Engineer: The target is a MoaD/ThiS family protein: MIKNKNISVTIKFFIDLLEFGPPKTETKMPIGSSINSIIKQYKIPIEKKKLIILINGIPQYDCEIALKNGDTIAFFPPLAGG

The starting minibinder is: HAFRRFLVRLIYAIIAYRKQLHAQAQRLVQQNPHHHHLRRRLQRFMRFLNQLALELYAILVTIDEVEDERELRRIHRRIMRIYRRLIRRARQQ

Structure prediction before any mutation:
């Protein structure tokens, strides 16, 4: 659909990640947007590697995969190696 | 919600406990490098703790949006099962 070149996603920030974004927000992003698009938009420090990121409750380790309309992306602090 | 508060406290407890075990494992390697069995057991237990924390994170994503009392009871039972798995496995260490 030409008019709807965006997807709608829900983004949630938990625990220490509340410093970078609200507890919950719904936003529109271009089709093809990824977790990296969100990291860039919210200026989440890349040096905080090993963040735990869940898409629809499932851990996602590839930050370049395209998001889908209706996805919920949740950001949590690291679990391991800290 | 009391369930939410307990969930958050459990997550923090697991993270803190894992951090403590990581420090213990590092000291063990430095002081007794021939104790490979104990080191591997601690590493397996720390991986188990990570798995539990991920399960609890998944619950935390949705718990504030749950309005149905039957679903809240199911979530509470799920949290308690995770807690019992933790306690049972911790006693085996």

Analyst: All structures and binding effects here are predictions, not experimental findings.

Engineer: True or false: the binder mutation E65D changes predicted binding very little.

Analyst: True. The shorter Asp65, on helix 2, keeps both salt bridges to target Lys12 and Lys24, so charge may matter more than reach. The starting design stays.

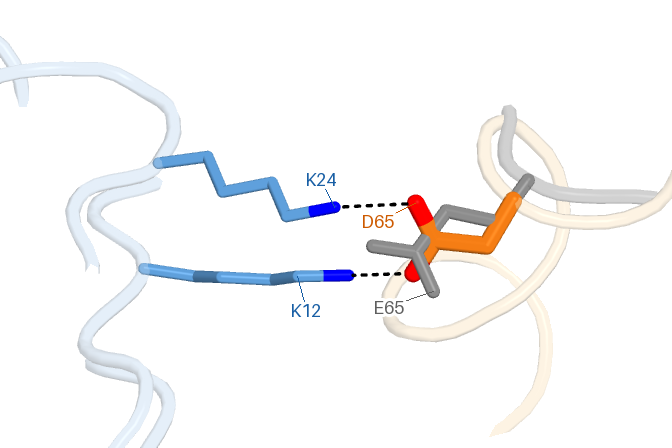
E65D beside target Lys12 and Lys24, with the old side chain gray, the new one orange and target residues blue. Dashes in these pictures mark polar contacts in a single prediction; the description keeps to bonds found in a majority of the models.

Engineer: In what direction, if any, do K19T, A53Y and Y57I move binding?

Analyst: Predicted binding stays put. Binder position 57 loses its hydrogen bond to the backbone of target Pro77, but the new Tyr53, a helical turn away, supplies one and may compensate. Neither residue at binder position 19 makes steady contact.

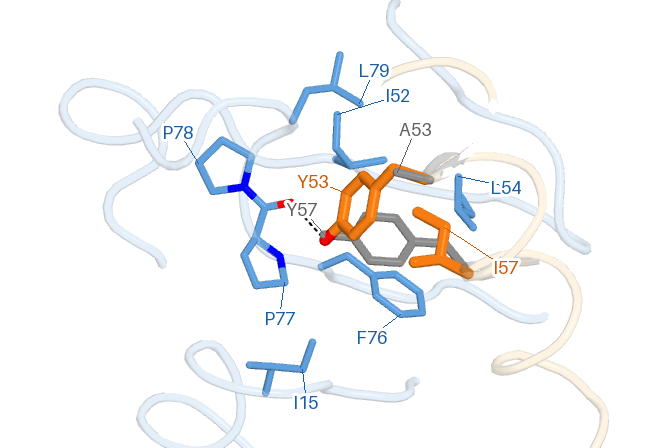
Y57I and A53Y near target Ile52, Phe76, Pro77 and Leu79.

Engineer: With R27K, N50E and E65D, would the binder hold on more firmly?

Analyst: No, about as firmly in the prediction. Binder Glu50 rests against target Leu79, which Asn50 only grazes. The binder's Asp65 preserves the salt bridges, and position 27 stays off the interface.

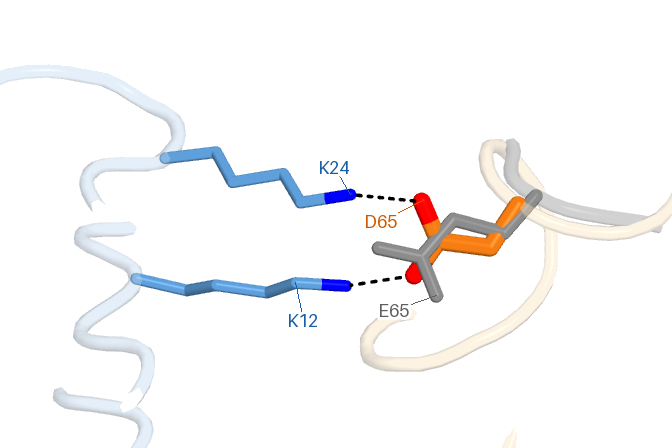
E65D with target Lys12 and Lys24.

Engineer: Do L7V and T62F give better affinity?

Analyst: Yes, better predicted affinity, and both carry forward. On binder helix 2, Thr62 has no steady partner, whereas Phe62 reaches target Asn56 and Thr72. The ring may help by covering more surface, but L7V could contribute without touching the target.

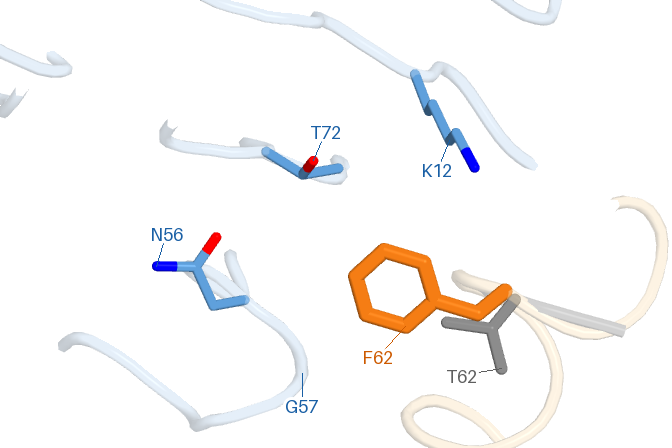
T62F near target Asn56 and Thr72.

Engineer: What happens when the binder carries Q30K?

Analyst: Predicted binding stays level with the best design so far. Neither side chain at this helix 1 position engages the target.

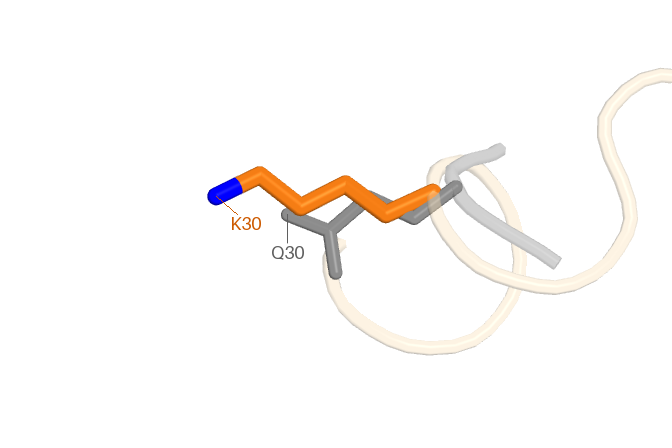
Q30K, with no target residue close enough to draw.

Engineer: Say what N50S and F62Y do to the interaction.

Analyst: They are predicted to loosen it greatly. The binder sits differently: Ser50 lacks asparagine's contact with target Leu79, and the ring at 62 trades target Asn56 and Thr72 for Leu54, Gly57 and Ala74. The added hydroxyl may fit the old site poorly, though neither mutation is isolated.

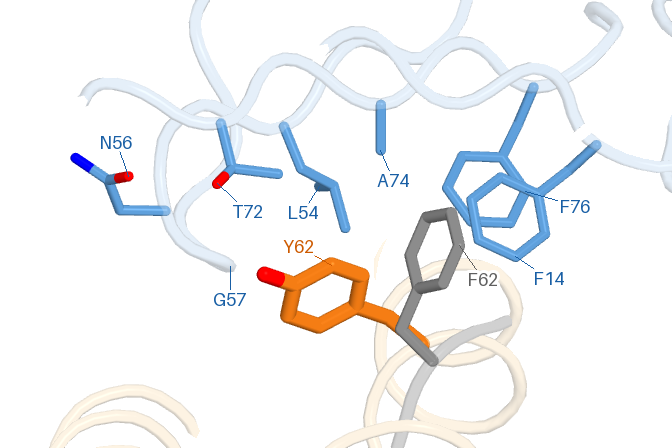
F62Y near target Leu54, Asn56, Gly57, Thr72 and Ala74, with the old binder laid onto the new pose.

Engineer: True or false: Y12F, Y57M and F62T change binding very little.

Analyst: False; predicted binding deteriorates. Binder Phe12 still meets target Ile15. Binder Met57 keeps tyrosine's hydrophobic partners but loses the hydrogen bond to target Pro77, while Thr62 gives up the ring's contacts. Either loss could matter.

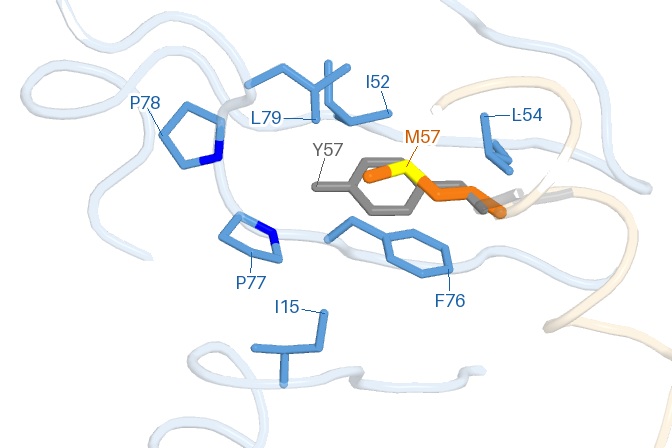
Y57M near target Ile52, Phe76, Pro77 and Leu79.

Engineer: Which way, if any, do I15H, L54F and F62Y move binding?

Analyst: Downward, in the prediction. Binder His15 gains hydrogen bonds to the backbone of target Leu79 and Ala80, and binder Phe54 lies against target Ile52, Leu54 and Pro59. However, binder Tyr57 loses its hydrogen bond and Tyr62 misses target Thr72, which may outweigh those gains.

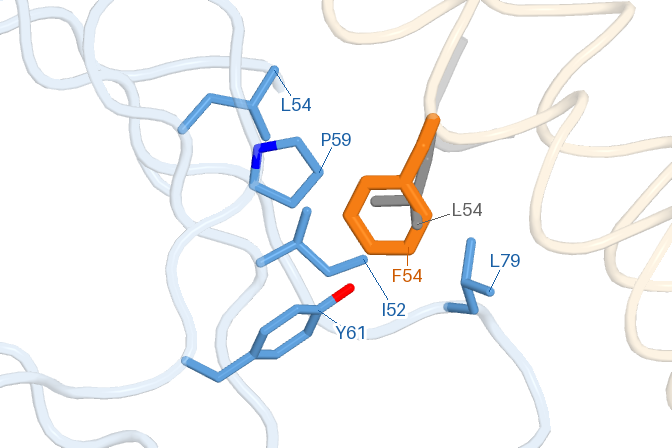
L54F near target Ile52, Leu54 and Pro59.

Engineer: Would a variant with Y12S, Y57L and L60F grip more firmly?

Analyst: No, the modelled grip is similar. Binder Ser12 lets go of target Ile15, and binder Leu57 loses the hydrogen bond but keeps target Ile52 and Phe76. Binder Phe60 retains leucine's partners. A new salt bridge from binder Asp64 to target Lys12 may offset the losses.

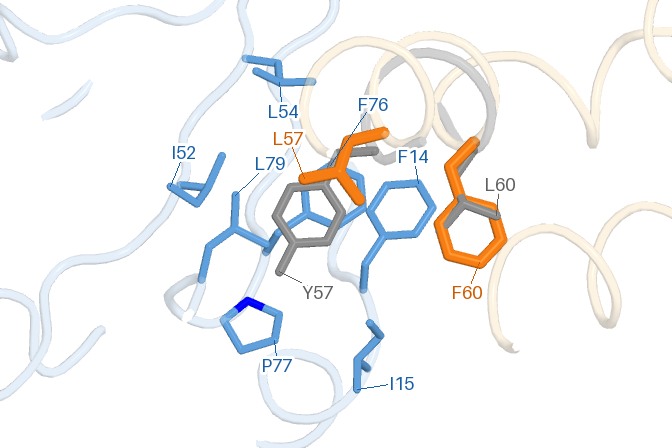
Y57L and L60F near target Phe14, Ile52 and Phe76.

Engineer: Do V29A, A53N and E65D give better affinity than the best design so far?

Analyst: Yes, computed affinity improves, and all three carry forward. The contacts don't explain it: binder position 29 stays off the interface, Asn53 meets target Leu79 as alanine does, and the salt bridges persist. E65D alone makes little difference in the starting design.

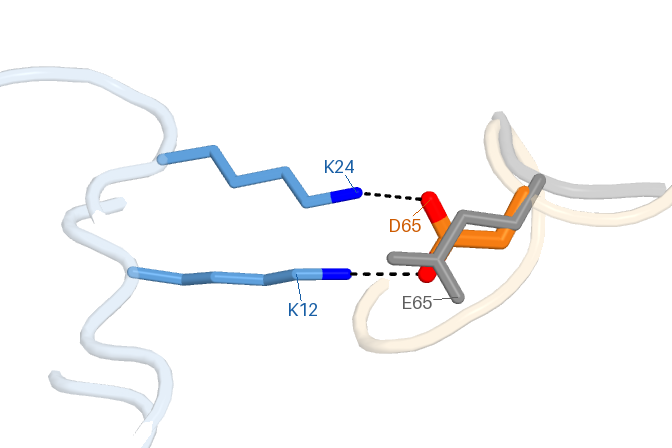
E65D alongside target Lys12 and Lys24.

Engineer: What happens with Y12A, N50D and F62V?

Analyst: Binding is expected to deteriorate. Binder Asp50 lacks asparagine's donor group and loses a hydrogen bond to the backbone of target Ala80. Binder Val62 falls short of target Asn56 and Thr72, and binder Ala12 gives up a faint contact with target Ile15. These effects can't be separated here.

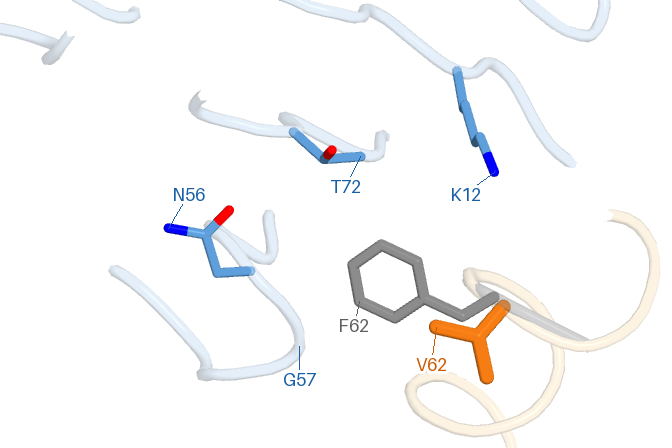
F62V near target Asn56 and Thr72.

Engineer: Say what N53H and Y57V do to the interaction.

Analyst: They loosen it sharply in the prediction. Binder His53 adds contact with target Ile52, but binder Val57 loses target Ile52, Pro77 and Leu79, hydrogen bond included. Valine may be too small for this site, and it is a poor helix former.

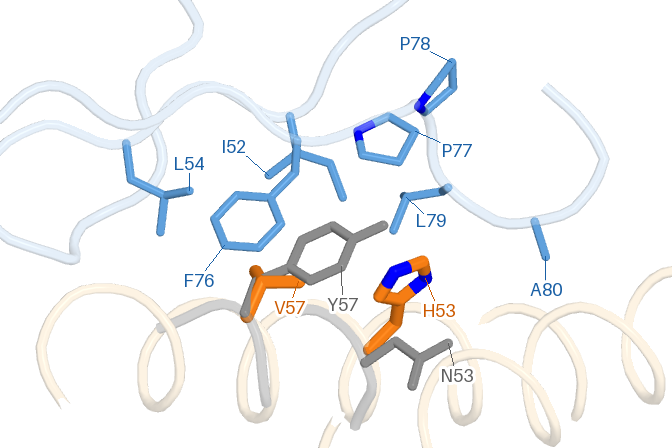
Y57V and N53H near target Ile52, Phe76, Pro77 and Leu79.

Engineer: True or false: F3L changes binding very little.

Analyst: True, as modelled. Neither residue at this spot early in helix 1 makes lasting contact with the target.

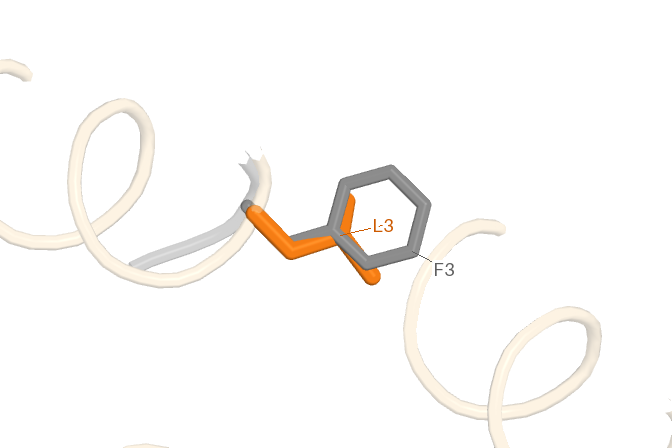
F3L, with no target residue near enough to show.

Engineer: In what direction, if any, does R18L move binding?

Analyst: Predicted binding moves upward, and the mutation carries forward. On binder helix 1, Arg18 hydrogen-bonds to the backbone of target Ala80, whereas Leu18 settles against target Leu79. Binder His22 also gains contact with both. This target loop seems to prefer hydrophobic cover from that position to a flexible, charged partner.

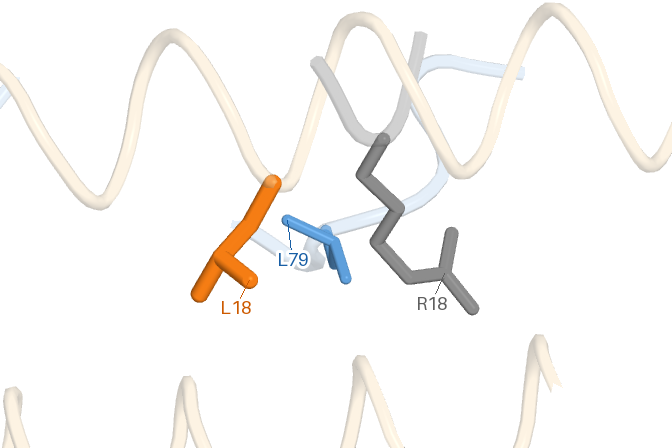
R18L beside target Leu79, with the old binder laid onto the new pose.

Engineer: Would A58I, L60Y and F62Y make the binder hold on more firmly?

Analyst: No, far less firmly in the prediction. Binder position 58 switches from target Gly57 to Leu54, and binder Tyr60 adds target Phe14. Meanwhile, binder Tyr62 has no steady partner, and binder Val61 loses its backbone hydrogen bond to target Lys12. The extra bulk may unseat this stretch of helix 2.

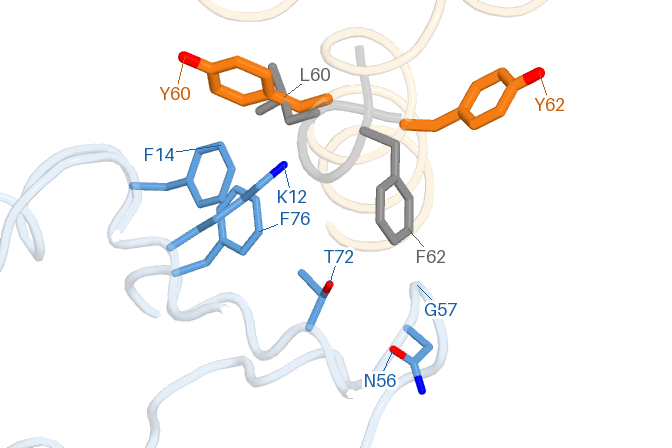
L60Y and F62Y near target Phe14, Asn56, Thr72 and Phe76.

Engineer: Does F62T alone give better affinity?

Analyst: No, about equal predicted affinity, so the binder keeps Phe62. Threonine loses target Asn56 and Thr72 at no clear cost. The ring therefore looks dispensable in this design, which cautions against attributing earlier outcomes to it alone.

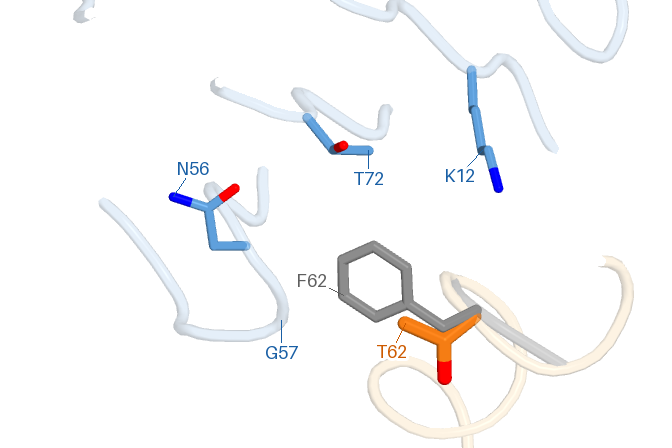
F62T near target Asn56 and Thr72.

Engineer: What happens when the binder carries I15L and L54V?

Analyst: Binding is expected to stay level. The smaller binder Val54 still reaches target Ile52 and Pro59, and binder position 15 gives up only a glancing contact with target Leu79.

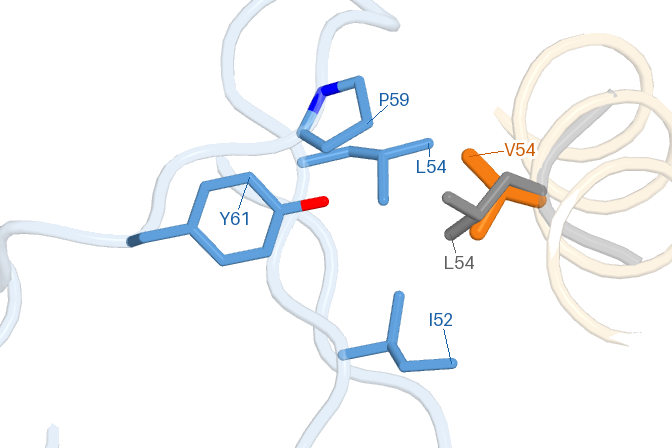
L54V near target Ile52 and Pro59.

Engineer: Say what N50D does to the interaction.

Analyst: Nothing notable; the modelled interaction holds. Binder Asn50 only brushes target Leu79 in this design, and aspartate does the same.

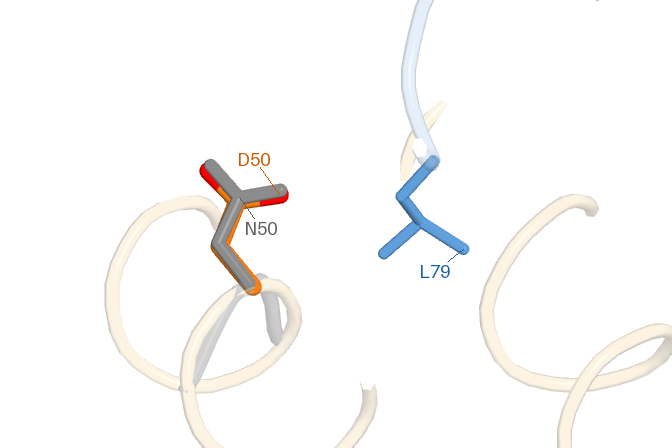
N50D beside target Leu79.

Engineer: Which design is best overall?

Analyst: The one carrying L7V, R18L, V29A, A53N, T62F and E65D. It is predicted to bind far better than the start, with a confidently modelled interface: HAFRRFVVRLIYAIIAYLKQLHAQAQRLAQQNPHHHHLRRRLQRFMRFLNQLNLELYAILVFIDDVEDERELRRIHRRIMRIYRRLIRRARQQ

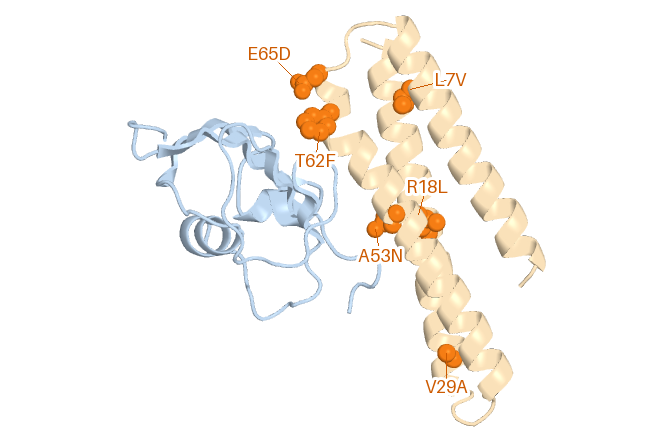
The final complex, with the target pale blue, the binder pale orange and side chains that differ from the start as orange spheres.

Engineer: What does this target want from a binder?

Analyst: The predictions favor hydrophobic cover for target Leu79, most clearly from leucine at binder position 18, with Lys19, His22 and Asn53 alongside. On helix 2, binder Leu54, Tyr57, Leu60 and Val61 cover the nonpolar patch around target Ile52 and Phe76. Binder Tyr57 also hydrogen-bonds to target Pro77, although leucine or isoleucine can replace that tyrosine in some combinations. Acidic side chains at binder positions 64 and 65 pair with target Lys12 and Lys24.

At binder position 62, phenylalanine or threonine suits the final design. The predictions disfavor variants with tyrosine there, valine or methionine at 57, or isoleucine replacing the small Ala58, though each of those comes with other mutations that may share the blame.